A binder for this site on the Xenorhabdus phage tail assembly protein had to meet a chemically mixed surface, where aromatic and aliphatic side chains lay among charged ones on helices, with a loop alongside. Covering the greasy parts risked cutting their polar neighbors off from water. All structures and outcomes described here were computed, and none was checked by experiment.

Target sequence: MEKTKVITLNKQIESNDGKEVYTEIHLREPALFEVEQFYEMDKKSNPLAAMRLLITLVSGVPETVLKKMAISDFRQCEVFLTHFLAYTPSSNGND

Starting binder sequence: SPSDSLFEESARPLLETMRYYRDNGLITEEQYEALRARVLEIEEAYEEGGDEFEHLGALFGVFMELIRLARAA

The 73-residue minibinder engaged mainly through its third helix. There Phe53, Leu56, Phe60, Phe63, Met64 and Ile67 lay against the target, while Arg68 and Arg71 formed salt bridges with target Asp42. The binder's first helix added contacts from Leu6, Glu9 and Tyr20. Each round edited the best binder so far, called the template.

In round 1, Phe63Tyr was predicted to impair binding severely. The phenylalanine, on the third helix, had rested against target Thr82, Leu85 and Ala86, whereas the variant could not be placed with confidence. The added hydroxyl may have lacked room or a hydrogen-bonding partner in that largely nonpolar patch.

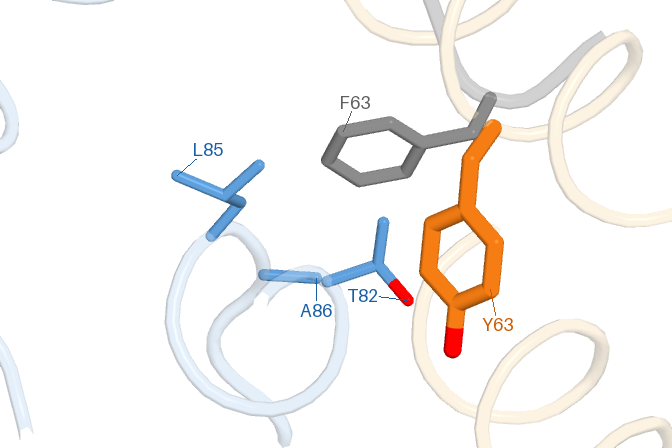
Phe63Tyr with target Thr82, Leu85 and Ala86, showing the old side chain in gray, the new one in orange and target residues in blue. These views use one predicted model apiece and draw its polar contacts as dashes; the text follows the consensus of the predictions, so the two can differ.

Round 2 tried Phe53Gln, and predicted affinity was lower. Near the start of the third helix, the ring had covered target Ser72 and Arg75. With glutamine no reliable pose emerged, perhaps because a long, flexible polar chain settled poorly against those residues.

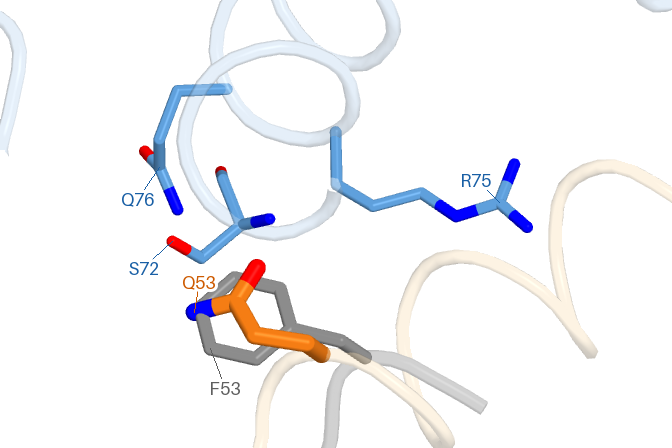
Phe53Gln beside target Ser72, Arg75 and Gln76.

Glu9Leu, in round 3, was computed to be strongly unfavorable. This first-helix residue had hydrogen-bonded to target His83 through its own backbone, which leucine could also have done in principle. That contact therefore did not explain why the variant lost a well-defined binding mode.

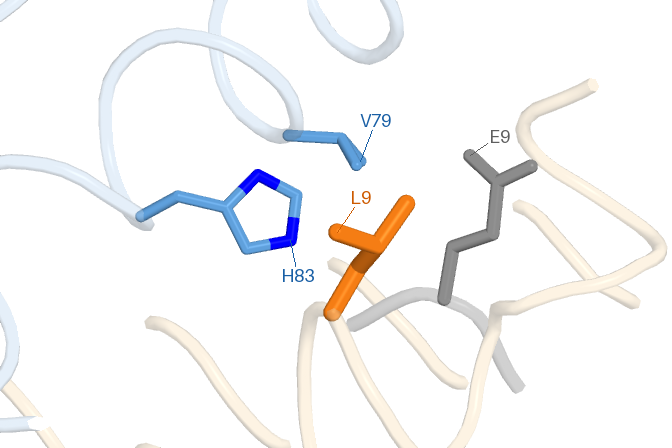
Glu9Leu near target Val79 and His83.

With Tyr20Arg in round 4, the design was predicted to bind better and became the template. The tyrosine had reached from the first helix onto target loop residues Tyr87 and Pro89, while arginine only grazed target Ala86, Thr88 and Pro89. Lighter contact offered no obvious reason for a gain, though the loop may have been freer to settle.

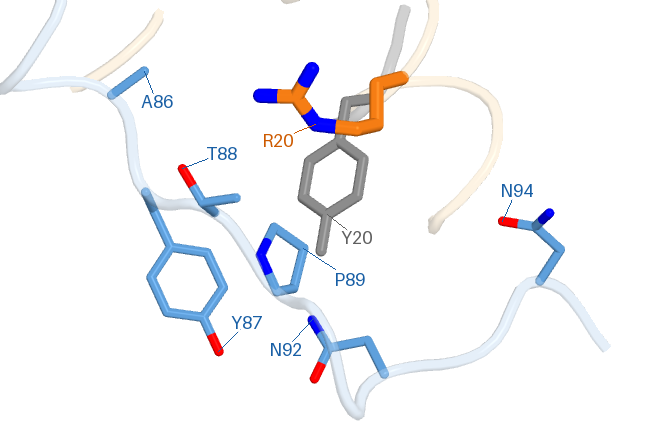
Tyr20Arg alongside target Ala86, Tyr87, Thr88 and Pro89.

Round 5 introduced Gly57Trp, which was predicted to be very harmful. Glycine on the third helix had just brushed target Arg75 and Glu78, and the tryptophan variant found no convincing fit. The helix probably passed too close to the target there to admit an indole ring.

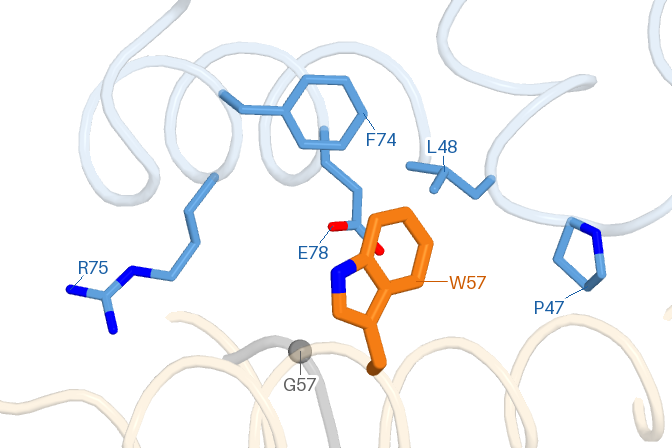
Gly57Trp among target Pro47, Leu48, Phe74, Arg75 and Glu78.

Predicted affinity was also far lower for Arg71Phe in round 6. In this template the arginine, near the end of the third helix, made only glancing contact with target Tyr39 and Tyr87, yet replacing it left the pose uncertain. Its charge or hydrogen-bonding capacity may have mattered more than those contacts suggested.

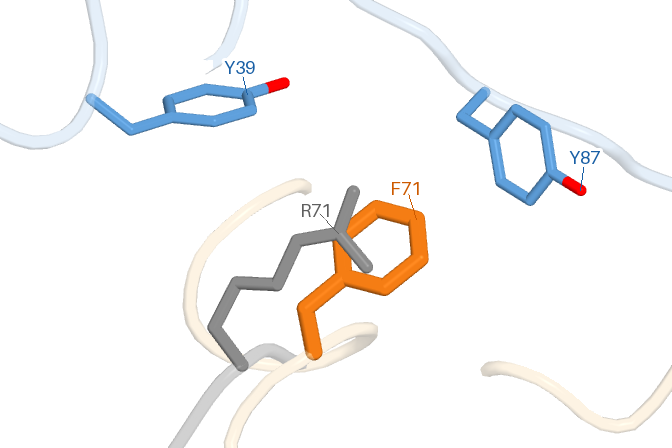
Arg71Phe next to target Tyr39 and Tyr87.

Round 7 repeated Phe63Tyr, now in the binder carrying Arg20, and it was again predicted to bind much worse. Phenylalanine's packing against target Thr82, Leu85 and Ala86 once more gave way to an unreliable pose, strengthening the inference that this patch disfavored a hydroxyl.

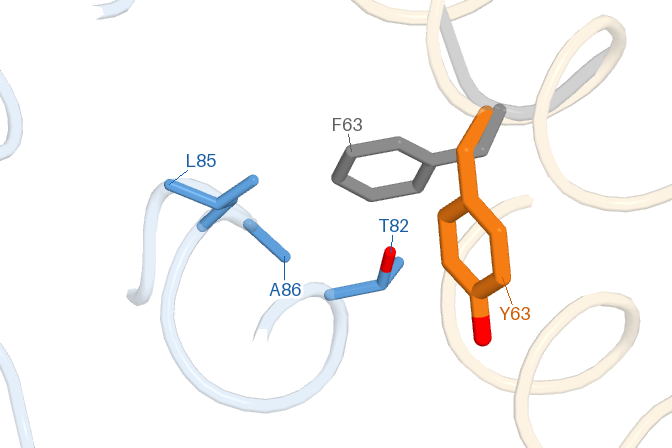
Phe63Tyr laid onto the earlier design's pose, with target Thr82, Leu85 and Ala86.

Tyr21Phe followed in round 8 and was computed to be highly unfavorable. From the first helix, the tyrosine had hydrogen-bonded to the backbone of target Tyr87. Without the hydroxyl the binder had no clear placement, suggesting that a purely hydrocarbon ring was a poor neighbor for this loop.

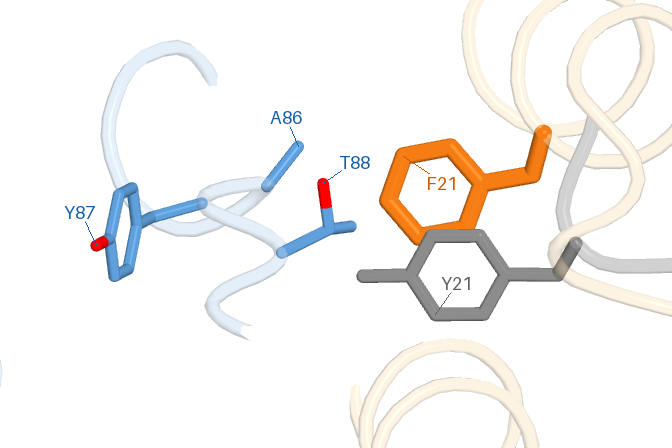
Tyr21Phe by target Ala86, Tyr87 and Thr88.

In round 9, Ile67Tyr lowered predicted affinity. Both side chains leaned from the third helix onto target Tyr39, so no lost partner accounted for the result. The larger, stiffer ring may simply have fitted the space less well.

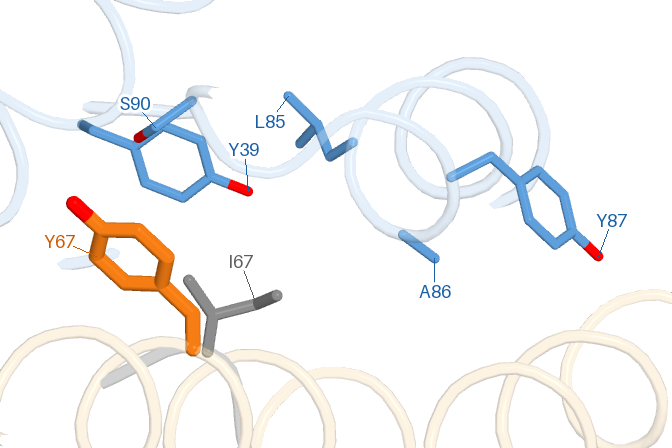
Ile67Tyr with target Tyr39, Leu85, Ala86, Tyr87 and Ser90.

Round 10 combined Phe60Ile and Arg71Ala, a pair predicted to impair binding greatly. Binder Phe60 had nestled among target Phe38, Pro47, Met51 and Glu78, while binder Arg71 had skimmed target Tyr39 and Tyr87. The variant gave no trustworthy complex. Isoleucine may have underfilled the ring's place, but its effect could not be separated from the loss of arginine.

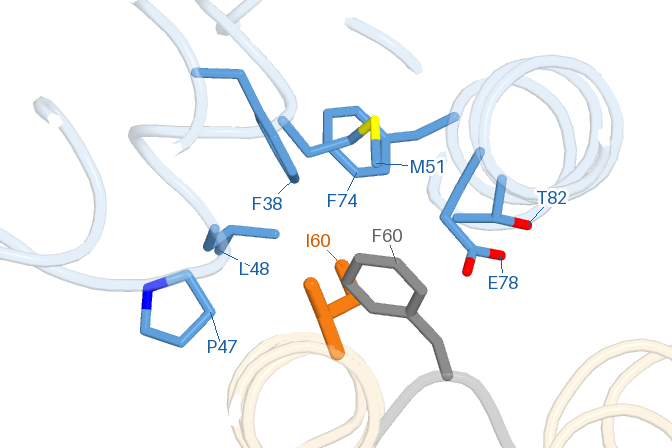
Phe60Ile amid target residues including Phe38, Pro47, Met51 and Glu78.

Ile67Gln, in round 11, was predicted to improve binding and joined Arg20 in the template. Glutamine kept isoleucine's contact with target Tyr39, added packing against target Ala86 and hydrogen-bonded to the backbone of target Tyr87. Elsewhere, binder Leu26 came to rest on target Tyr87, and binder Met64 on target Tyr39. A slim chain with an amide tip seemed to offer what neither isoleucine nor tyrosine had, packing together with a well-placed partner for the loop backbone.

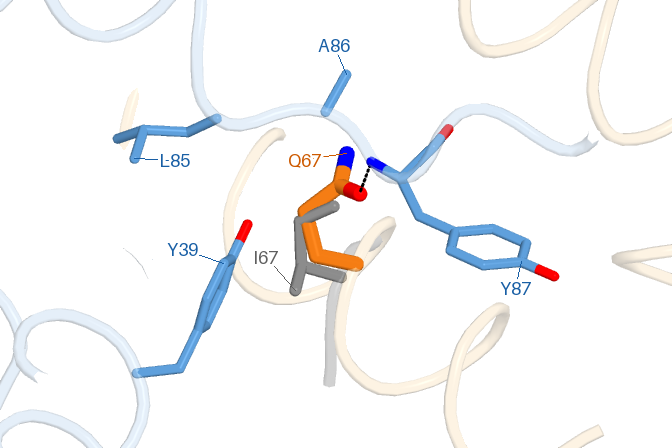
Ile67Gln beside target Tyr39, Leu85, Ala86 and Tyr87.

Thr17Val and Met64Tyr came together in round 12, and predicted affinity was much lower. The first-helix threonine had scarcely reached target Ala86, whereas the third-helix methionine had fitted among target Phe38, Tyr39, Asp42 and Pro47. The variant's pose was unresolved. Crowding from a rigid ring in place of pliable methionine was plausible, although neither edit was tried alone.

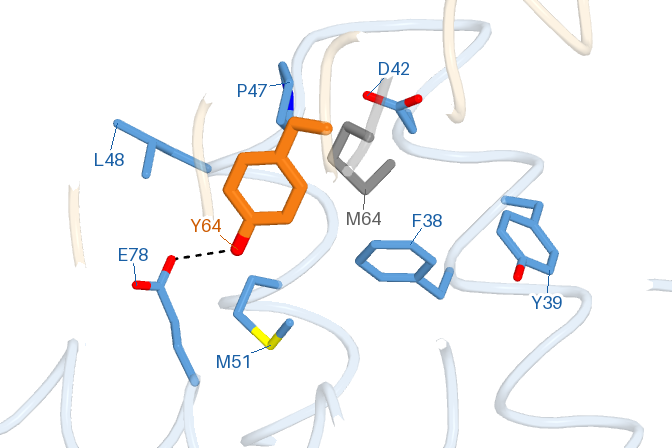
Met64Tyr with target residues including Phe38, Tyr39, Asp42 and Pro47.

Round 13 made the edit Arg68Lys, which was predicted to be severely harmful. The third-helix arginine had formed a salt bridge with target Asp42, and although lysine kept the charge, the binder no longer docked convincingly. The reach and forked hydrogen-bonding geometry of the guanidinium group may have been needed.

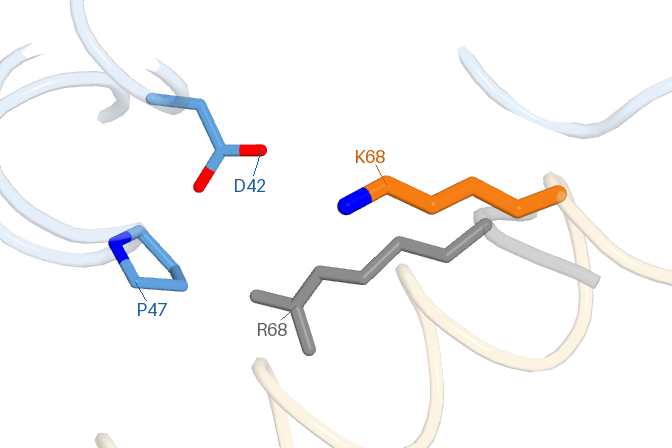
Arg68Lys near target Asp42 and Pro47.

In round 14, Pro13Phe was computed to be favorable and was carried forward. Proline had contacted target His83, and phenylalanine covered target Thr82 as well, although binder Ser10 lost its contact with target Val79. The gain could have come from the broader packing, from relieving the first helix of a proline, or from both.

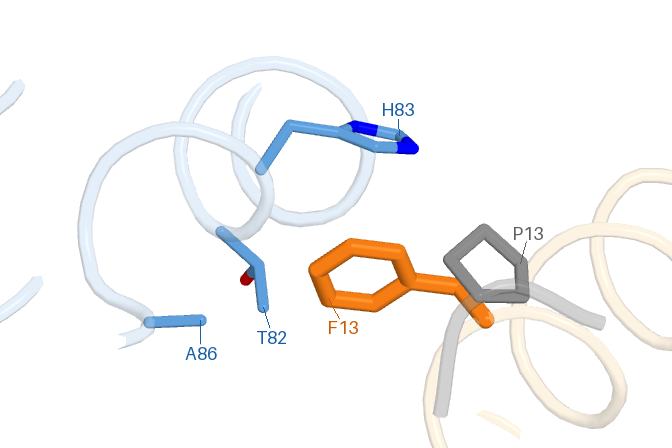
Pro13Phe against target Thr82, His83 and Ala86.

Ala37Ser, in round 15, was predicted to be harmless but no real help, so the template kept alanine. Neither residue made a lasting target contact from this second-helix position, consistent with the lack of effect.

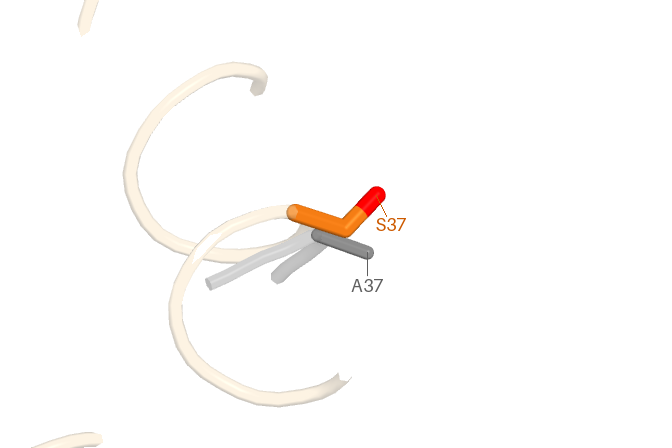
Ala37Ser, with no target residue close enough to be drawn.

Round 16 paired Tyr21His with Phe53Asn; the variant was predicted to bind better, and both edits were kept. Histidine gave up tyrosine's packing and hydrogen bond with target Tyr87 and only lightly met target Ala86 and Thr88. Asparagine preserved phenylalanine's contacts with target Ser72 and Arg75, including a hydrogen bond from the binder backbone to that arginine, and also reached target Ile71. Elsewhere, binder Glu9 gained packing on target His83, as did binder Gln67 on target Ala86, and binder Arg71 hydrogen-bonded to the backbone of target Tyr87.

Neither edit could be credited alone. Histidine kept a polarity that phenylalanine had lacked at binder position 21, and the shorter asparagine may have fitted position 53 where glutamine had not.

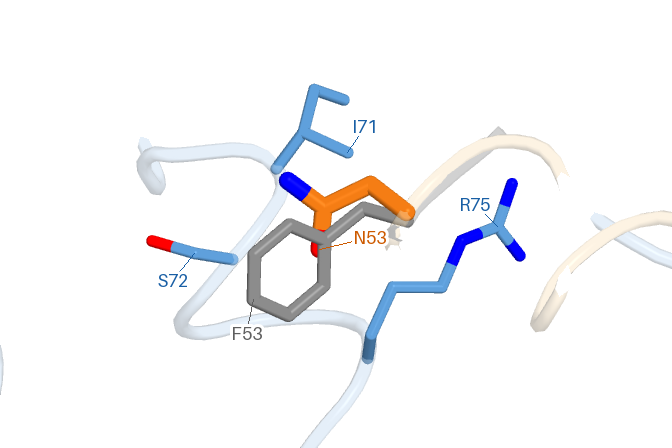
Phe53Asn alongside target Ile71, Ser72 and Arg75.

That variant was the best overall, carrying Pro13Phe, Tyr20Arg, Tyr21His, Phe53Asn and Ile67Gln. Its predicted affinity was far higher than the starting binder's, and its interface was modelled with confidence.

Final binder sequence: SPSDSLFEESARFLLETMRRHRDNGLITEEQYEALRARVLEIEEAYEEGGDENEHLGALFGVFMELQRLARAA

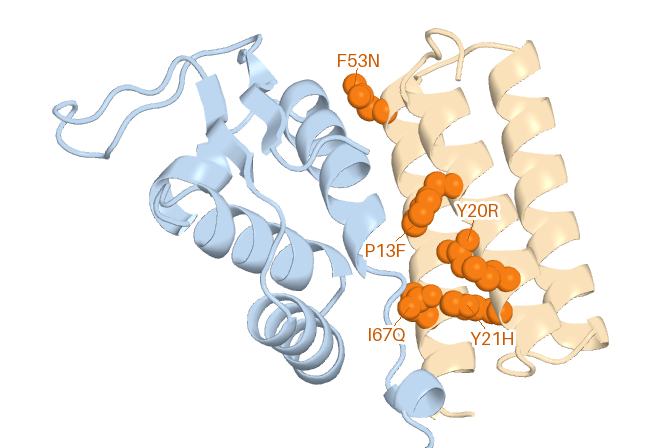
The whole final complex, with the target in pale blue, the binder in pale orange and side chains that differ from the start as orange spheres.

Taken together, the predictions favored a nonpolar core on the binder's third helix: Phe60 against target Phe38, Pro47 and Met51, Phe63 against target Thr82 and Leu85, and flexible Met64 against target Phe38 and Tyr39. Binder Leu6, Glu9 and an aromatic ring at position 13 extended the interface along the target helix from Gln76 to His83, while binder Asn53 and Leu56 covered target Arg75.

Beyond that core they favored particular polar groups. Binder Gln67 hydrogen-bonded to target Tyr39 and the backbone of target Leu85 and Tyr87. Binder Arg68 paired with target Asp42, and binder Arg71 with target Glu36 while also holding the loop. Polar side chains suited binder positions 20 and 21. The predictions argued against bulk at binder position 57, a hydroxyl on the ring at 63, lysine at 68, leucine at 9 and phenylalanine at 21 or 71, and less strongly against glutamine at 53 and tyrosine at 67.